# Edits to an antibody Fv against a bacterial helix-turn-helix domain protein

Target, a bacterial helix-turn-helix domain protein: MQGLGAKIRVARKERKLTQAQLAEMVGISRKTLGQIETGTVVDIGIRKVKRVLEILDLELTVRPLGAPPTLEELQRENGLQ

Starting Fv, numbered sequentially along its heavy (H:) and light (L:) chains, with target residues left unprefixed: VH: QVQLVQSGAEVKKPGSSVKVSCKASGGTRTSSRFSWVRQAPGQGLEWMGWIFTSVGYTNYAQKFQGRVIITADESSNTAYMELNSLKSEDTAVYYCAKRPPSGEGSDFYLVELLGQIWGQGTMVTVSS VL: DIVLTQTPLSLPVSLGDQASISCRSSQSALSSNGVNWFHWYLQKPGQSPKLLIYKASNRFSGVPDRFSGSGSGTDFTLKISRVEAEDLGVYFCSQEGGPPTLTFGAGTKLELK

The two are predicted to dock like this:
């Protein structure tokens, strides 16, 4: 939750988009986007999160619950150790 | 694999309009963003604009603002580019492009989609 | 606006030669996460452009390992270790801007001597 919001903010800034611009593209308020980025949003639908990520050229993937990360995954992520 | 198939070549008179289609098929994790790029004969590549088909949001290059209309049909995964008030300078091959499917990412649940894969191109000739 | 300058604009070679193409950007392509928003495409005669290298150095699926990309920030290089006939065509560098836009270099024509 909080980690996802920080990644969204970083990706948005790299695209040189303001919160207002990104929020308009998704169809949410700038306040809601700010809450998503800080991890303080109360309720947001998964479709809207998916649209935020898609505009930022990101795509969600999934992994099996309880599967340990491989060594390559931990090394690639650099921050999970 | 994602494939982009565009509509056929067209010959147009100055002052008319052209509408080119681009249908995407294949791939399980593709961006809904379609970009349009053109290439005049013997010239380089010129970006025209993009659309997100899921929401219909568009962004146009300033050069084409007011003449280009990019639309989409999400259910058929098809984008359209309409260019109005055609001039001889608009003679070009028109390409649609999309992000490639995900291959690697920055973490376990986010994958960055950068770069473009291209349709076969649509030749539009504007002559009197 | 981002301006990409490719050198050389024409590169005559013999088959089996090594080839090197440079691209310089007026604005850094390097993001704060260390990712270069910079790519290489090949356009063979009569065909659409094909993605070769994305994020400066990553070969796209199906691209032979004789192609390699290097560089970061403003200076990028594409190398072909042993040119084959199927490698002939025009090579374009490209940079993605923000807000998302696409910018292309003028192209480098790789052709037989």
């Amino acid at each position: 939750m909080q980690g996802l919001g920080a990644k969204i903010r970083v990706a948005r800034k790299e695209r040189k988009l303001t919160q207002a611009q990104l929020a308009e593209m998704v169809g949410i308020s700038r306040k809601t986007l700010g809450q998503i980025e800080t991890g303080t949003v109360v309720d947001i639908g998964i479709r809207k999160v998916k649209r935020v990520l898609e505009i930022l050229d990101l795509e969600l993937t999934v992994r099996p619950l309880g599967a340990p990360p491989t060594l390559e995954e931990l090394q690639r992520e650099n921050g999970l150790q | 694999q994602v494939q982009l198939v565009q509509s056929g070549a067209e010959v147009k008179k100055p002052g008319s309009s052209v509408k080119v289609s681009c249908k995407a098929s294949g791939g399980t994790r593709t961006s809904s963003r379609f970009s349009w790029v053109r290439q005049a004969p013997g010239q380089g590549l010129e970006w025209m604009g993009w659309i997100f088909t899921s929401v219909g949001y568009t962004n146009y290059a300033q050069k084409f603002q007011g003449r280009v209309i990019i639309t989409a049909d999400e259910s058929s995964n098809t984008a359209y580019m309409e260019l109005n008030s055609l001039k001889s300078e608009d003679t070009a091959v028109y390409y649609c492009a999309k992000r490639p499917p995900s291959g690697e990412g920055s973490d376990f649940y986010l994958v960055e989609l950068l770069g473009q894969i291209w349709g076969q191109g649509t030749m539009v000739t504007v002559s009197s | 606006d981002i301006v990409l300058t490719q050198t050389p604009l024409s590169l005559p070679v013999s088959l089996g030669d090594q080839a090197s193409i440079s691209c310089r950007s007026s604005q850094s392509a390097l993001s704060s996460n260390g990712v270069n928003w910079f790519h290489w495409y090949l356009q063979k005669p009569g065909q659409s452009p094909k993605l070769l290298i994305y994020k400066a150095s990553n070969r796209f699926s199906g691209v032979p390992d004789r192609f390699s990309g290097s560089g970061s920030g403003t200076d990028f290089t594409l190398k072909i270790s042993r040119v084959e006939a199927e490698d002939l065509g025009v090579y374009f560098c490209s940079q993605e801007g923000g807000p998302p836009t696409l910018t292309f270099g003028a192209g480098t024509k790789l052709e037989l001597k």

All structures and changes in binding described here were predicted, not measured.

## Serine in place of H:Arg29

Serine in place of H:Arg29 left predicted binding about the same, so the starting design remained the template, the best design so far. The CDR-H1 arginine had formed a salt bridge with Glu59, whereas serine made no lasting contact. That ion pair appeared dispensable.

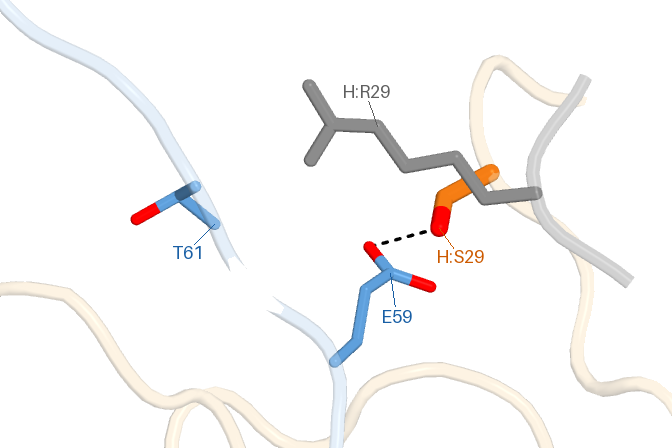
Serine in place of H:Arg29 near Glu59 and Thr61, with the old side chain gray, the new one orange and target residues blue. The close-ups each come from a single predicted structure, whose polar contacts are dashed; the discussion ignores those that don't recur across predictions.

## Arginine in place of H:Ser106 and alanine in place of H:Glu112

Arginine in place of H:Ser106, with alanine in place of H:Glu112, was disfavored by the calculation. In CDR-H3, the serine had grazed Glu77, and the glutamate had packed against Leu58 near the like-charged Glu14. The mutant could not be placed reliably, and the two effects could not be separated.

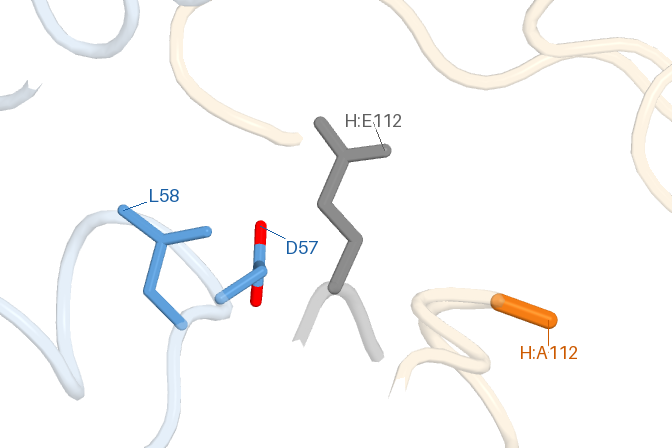
Alanine in place of H:Glu112, overlaid on the earlier pose with Asp57 and Leu58.

## Phenylalanine in place of H:Tyr109 and glycine in place of L:Ser32

With phenylalanine in place of H:Tyr109 and glycine in place of L:Ser32, predicted binding hardly moved. Phenylalanine kept the CDR-H3 backbone hydrogen bond to Thr61 but lost the packing against Lys7, and glycine gave up a faint CDR-L1 contact with Glu14. The pose shifted and L:Glu96 paired with Arg15, perhaps offsetting these losses.

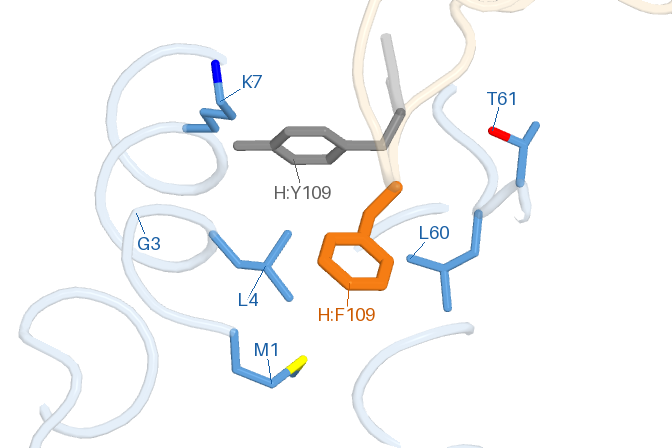
Phenylalanine in place of H:Tyr109, with Leu4, Lys7, Leu60 and Thr61.

## Lysine in place of L:Trp37

The mutant with lysine in place of L:Trp37 was predicted to bind worse. The framework tryptophan had rested against Arg15, and no dependable pose emerged without it. An aromatic face suits arginine, whereas lysine would probably repel it.

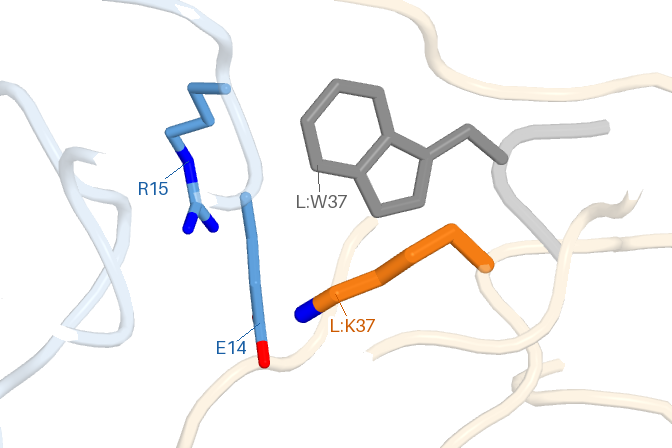
Lysine in place of L:Trp37, with Glu14 and Arg15.

## Aspartate in place of H:Ser102

The calculation disfavored aspartate in place of H:Ser102. This CDR-H3 serine had no persistent target contact and the mutant's pose was uncertain, so contacts did not explain the loss.

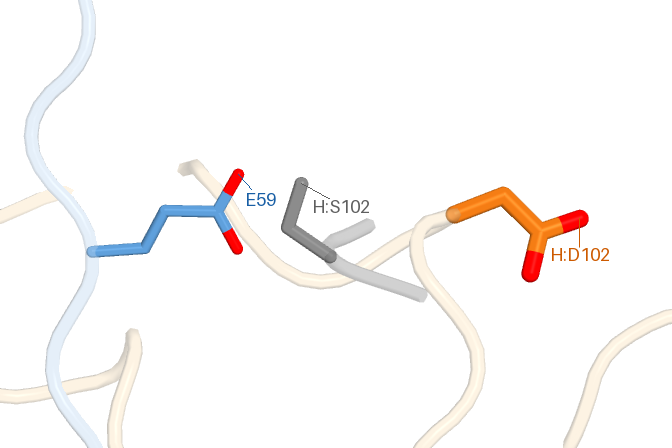
Aspartate in place of H:Ser102, overlaid on the earlier pose with Glu59.

## Aspartate in place of L:Gly98

Aspartate in place of L:Gly98 was neither favored nor disfavored by the calculation. The CDR-L3 glycine had skimmed Arg15 and Lys16, and aspartate only brushed Lys16 and Thr18, forming no salt bridge. A shifted pose added hydrogen bonds from L:Ser32 to Lys13 and from the L:Gly97 backbone to Lys16, without net benefit.

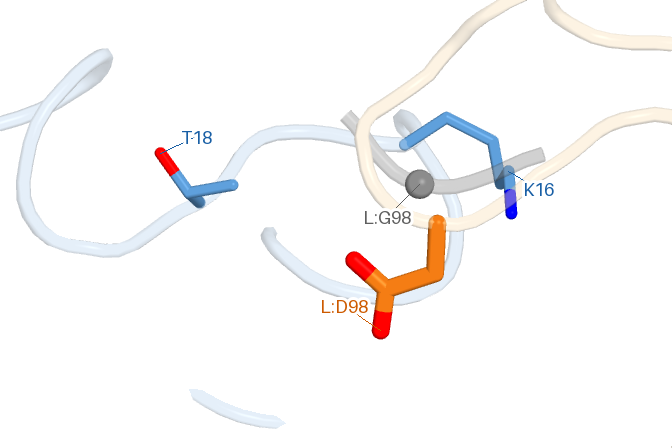
Aspartate in place of L:Gly98 near Lys16 and Thr18, with the old binder overlaid on the new pose.

## Aspartate in place of L:Gln27

Predicted binding was essentially unchanged with aspartate in place of L:Gln27. Neither residue engaged the target steadily, suggesting that this CDR-L1 position lay too far out for the charge to matter.

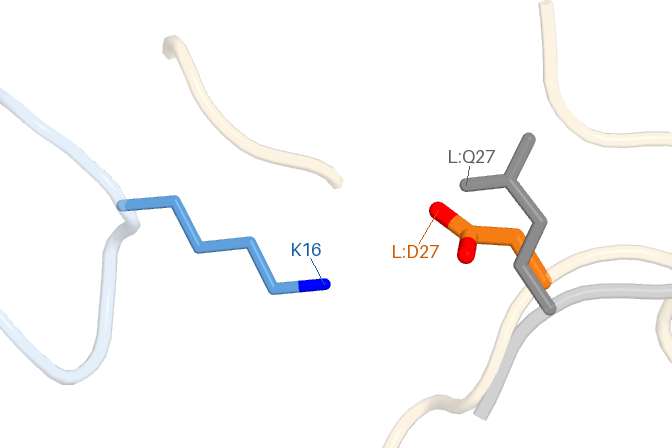
Aspartate in place of L:Gln27, shown with Lys16 and with the old binder overlaid on the new pose.

## Glutamine in place of H:Ser106

Glutamine in place of H:Ser106 was predicted to bind worse. The serine's light contact with Glu77 gave way to an unresolved pose. Both mutants with a longer side chain here lost ground, hinting that this part of CDR-H3 needed a small residue.

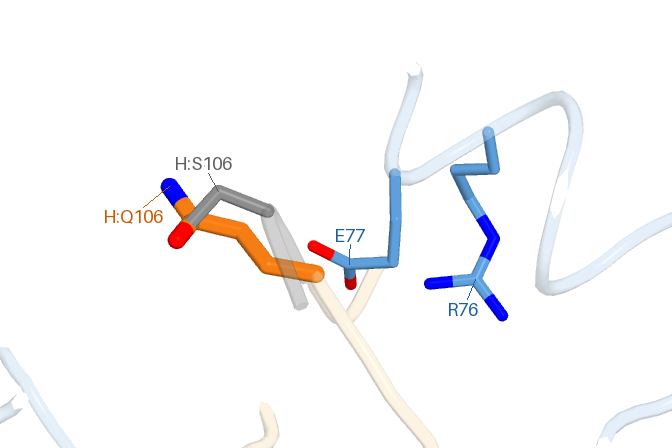
Glutamine in place of H:Ser106, overlaid on the earlier pose with Arg76 and Glu77.

## Lysine in place of H:Arg33 and alanine in place of H:Asp107

Combining lysine in place of H:Arg33 with alanine in place of H:Asp107 was disfavored by the calculation. The CDR-H1 arginine had paired with Asp57 and hydrogen-bonded to the Ile55 backbone, while the CDR-H3 aspartate had paired with Lys7. No reliable pose remained. Lysine offers fewer hydrogen-bond donors and alanine has no charge, so either edit could have been responsible.

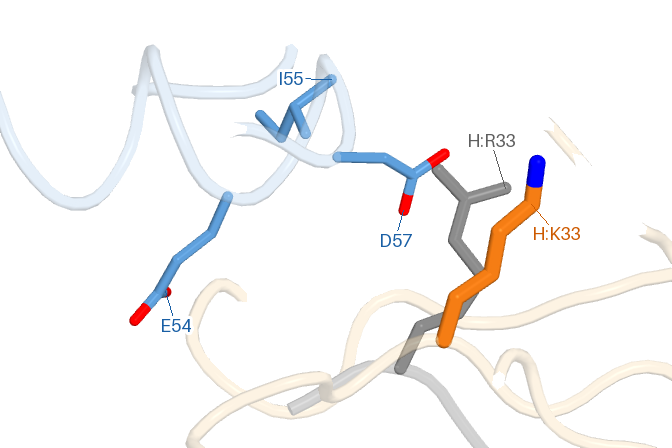
Lysine in place of H:Arg33, with Glu54, Ile55 and Asp57.

## Asparagine in place of H:Tyr57

With asparagine in place of H:Tyr57, the Fv was predicted to bind worse. The CDR-H2 ring had lain against Met25, and the mutant had no well-defined placement. A short polar amide was probably poor cover for the methionine.

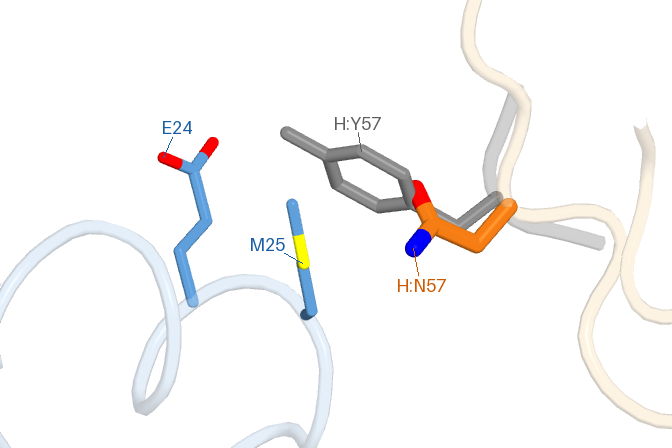
Asparagine in place of H:Tyr57, overlaid on the earlier pose with Glu24 and Met25.

## Valine in place of H:Tyr109

Valine in place of H:Tyr109 was disfavored by the calculation. Tyrosine had packed against Lys7 and bonded to Thr61 through its backbone, but the valine mutant's pose was uncertain. Branching close to the main chain may have disturbed this stretch of CDR-H3.

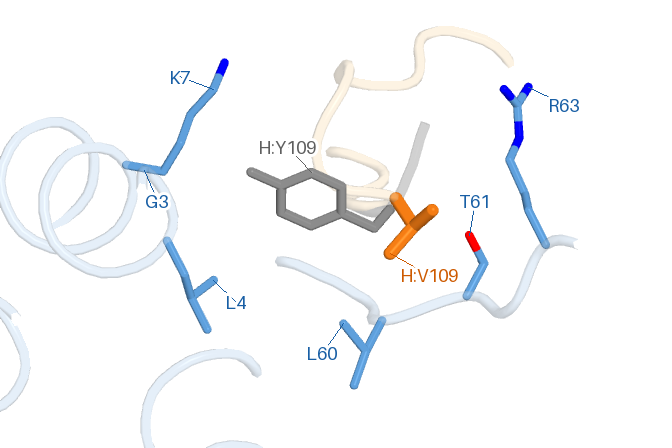
Valine in place of H:Tyr109, with Leu4, Lys7, Leu60 and Thr61.

## Arginine in place of H:Gly105 and histidine in place of L:Val35

Arginine in place of H:Gly105, with histidine in place of L:Val35, was favored by the calculation, and this mutant became the template. Neither original residue had a steady target contact, nor did the new CDR-H3 arginine, while the CDR-L1 histidine just reached Glu14. So little change did not explain the gain, and neither edit could be credited alone.

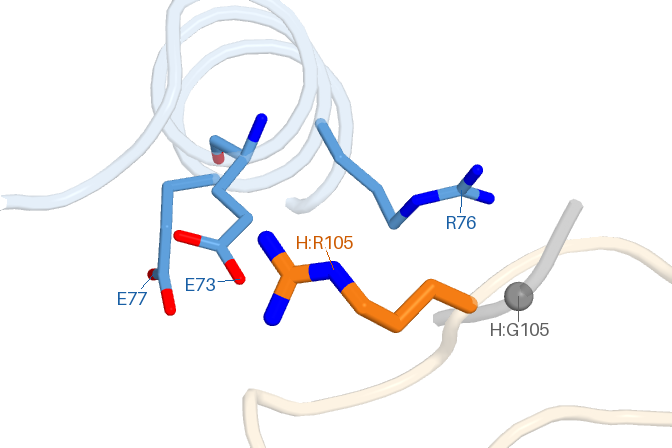
Arginine in place of H:Gly105, with Glu73, Arg76 and Glu77.

## Leucine in place of H:Arg99

The mutant with leucine in place of H:Arg99 was predicted to bind far worse. The CDR-H3 arginine had packed against Asp57 and formed a salt bridge with it, and no credible pose was found for leucine. Leaving this carboxylate beside a nonpolar side chain was probably costly.

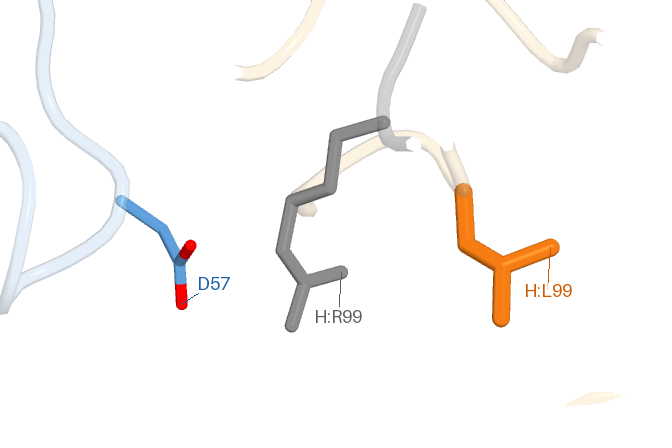
Leucine in place of H:Arg99, overlaid on the earlier pose with Asp57.

## Asparagine in place of H:Ser54

The calculation strongly disfavored asparagine in place of H:Ser54. In the template, this CDR-H2 serine had hydrogen-bonded to Glu54, whereas the mutant could not be positioned with confidence. Asparagine can also donate hydrogen bonds, but its larger amide may not have fitted against the helix.

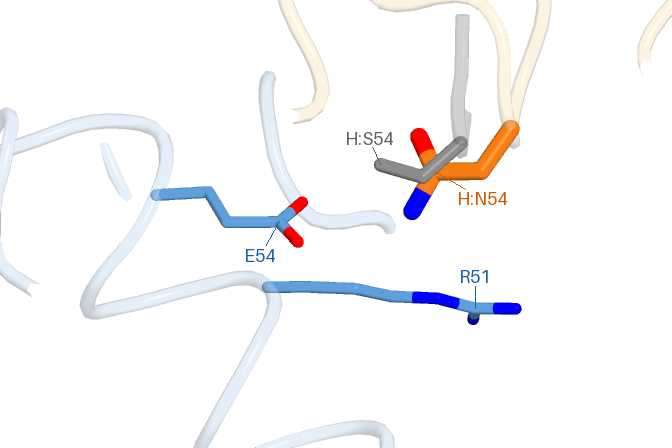
Asparagine in place of H:Ser54, overlaid on the earlier pose with Arg51 and Glu54.

## Leucine in place of L:Pro100

Leucine in place of L:Pro100 was predicted to bind better and was carried into the template. The CDR-L3 proline had made no lasting contact, but leucine packed against Arg15 and Leu17, and H:Leu110 gained contact with Leu60. The longer side chain probably buried nonpolar surface that proline had covered poorly.

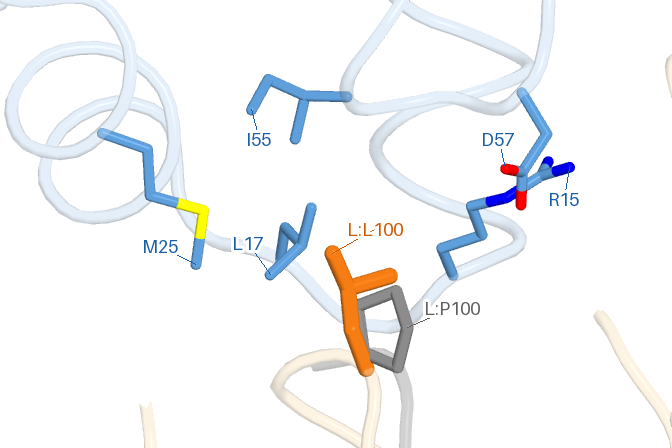
Leucine in place of L:Pro100, with Arg15, Leu17, Met25 and Ile55.

## Serine in place of L:Gly98

Serine in place of L:Gly98 made little difference to predicted binding, and the template was retained. Where glycine had grazed Arg15 and Lys16, serine packed against Lys16 and hydrogen-bonded to its backbone. The new bond may merely have replaced one to water.

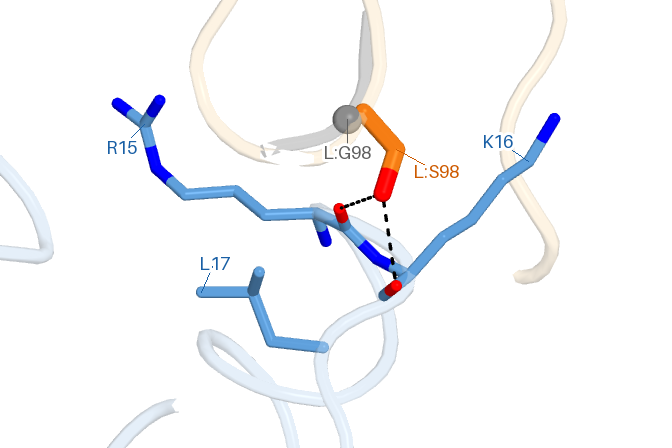
Serine in place of L:Gly98, with Arg15, Lys16 and Leu17.

## Aspartate in place of H:Tyr109

With aspartate in place of H:Tyr109, predicted binding stayed about level and the template stood. Tyrosine had packed against Leu4 and Lys7 and hydrogen-bonded to the backbones of Leu4 and Thr61. Aspartate kept none of this, so contacts did not explain the tolerance. Although the template had since changed, this argued against blaming the valine result simply on loss of the ring.

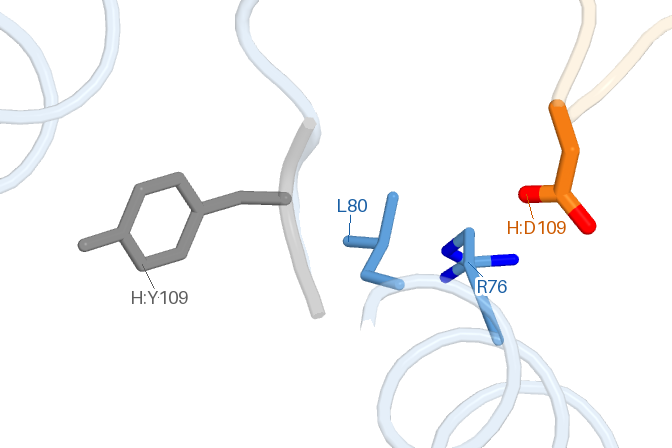
Aspartate in place of H:Tyr109, shown with Arg76 and Leu80 and with the old binder overlaid on the new pose.

## Threonine in place of H:Val55

Threonine in place of H:Val55 was strongly favored by the calculation and joined the template. The CDR-H2 valine had packed against Arg51. Threonine kept that contact, reached Val26 and hydrogen-bonded to the Met25 backbone, while H:Trp50 gained packing against Ile55, and H:Phe52 against Val26 and Arg51. Adding a hydroxyl with little change of shape probably seated the whole loop more closely.

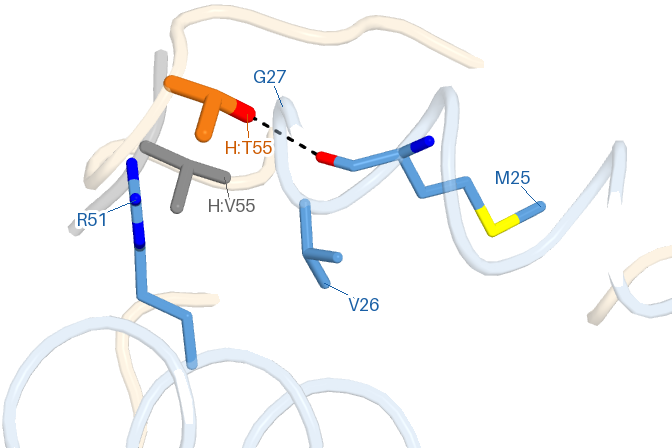
Threonine in place of H:Val55, with Met25, Val26, Gly27 and Arg51.

## The resulting design

The best design carried H:Thr55, H:Arg105, L:His35 and L:Leu100. It was predicted to bind far better than the starting Fv, with moderate confidence in the modelled interface.

Final sequence: VH: QVQLVQSGAEVKKPGSSVKVSCKASGGTRTSSRFSWVRQAPGQGLEWMGWIFTSTGYTNYAQKFQGRVIITADESSNTAYMELNSLKSEDTAVYYCAKRPPSGERSDFYLVELLGQIWGQGTMVTVSS VL: DIVLTQTPLSLPVSLGDQASISCRSSQSALSSNGHNWFHWYLQKPGQSPKLLIYKASNRFSGVPDRFSGSGSGTDFTLKISRVEAEDLGVYFCSQEGGPLTLTFGAGTKLELK

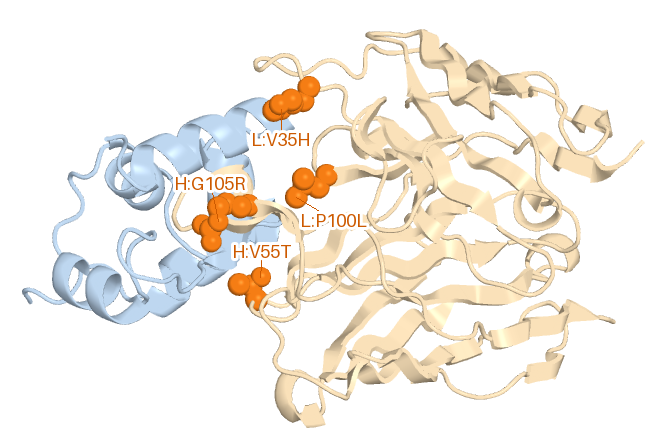
The whole final complex, with the target pale blue, the binder pale orange and side chains differing from the start as orange spheres.

## What the predictions favored

The predictions favored nonpolar cover for the patch formed by Leu17, Met25, Val26 and Ile55, supplied by L:Leu100 and the rings of H:Trp50, H:Phe52 and H:Tyr57. Beside it, they favored small hydroxyl side chains at H:Ser54 and H:Thr55, the latter bonding to the target's backbone.

Asp57 was best served by arginine, clearly at H:Arg99 and possibly at H:Arg33. Arg15 suited the aromatic L:Trp37 and paired with L:Glu96, while Glu14 took hydrogen bonds from L:Ser31, L:His35 and L:Trp37. CDR-H3 ran along the target's strand, bonding backbone to backbone with Asp57, Glu59 and Thr61, with H:Leu110 against Leu4, Leu53 and Leu60 and H:Asp107 paired with Lys7. These CDR-H3 contacts were not all tested individually, and H:Tyr109 tolerated more than its contacts suggested.

The predictions argued most strongly against a nonpolar replacement for H:Arg99 or a larger amide at H:Ser54. They also disfavored lysine facing Arg15, loss of the H:Tyr57 ring, longer residues at H:Ser106, aspartate at H:Ser102 and valine at H:Tyr109. Extra charges or hydrogen bonds at the periphery, around L:Gln27 and L:Gly98, brought no predicted gain.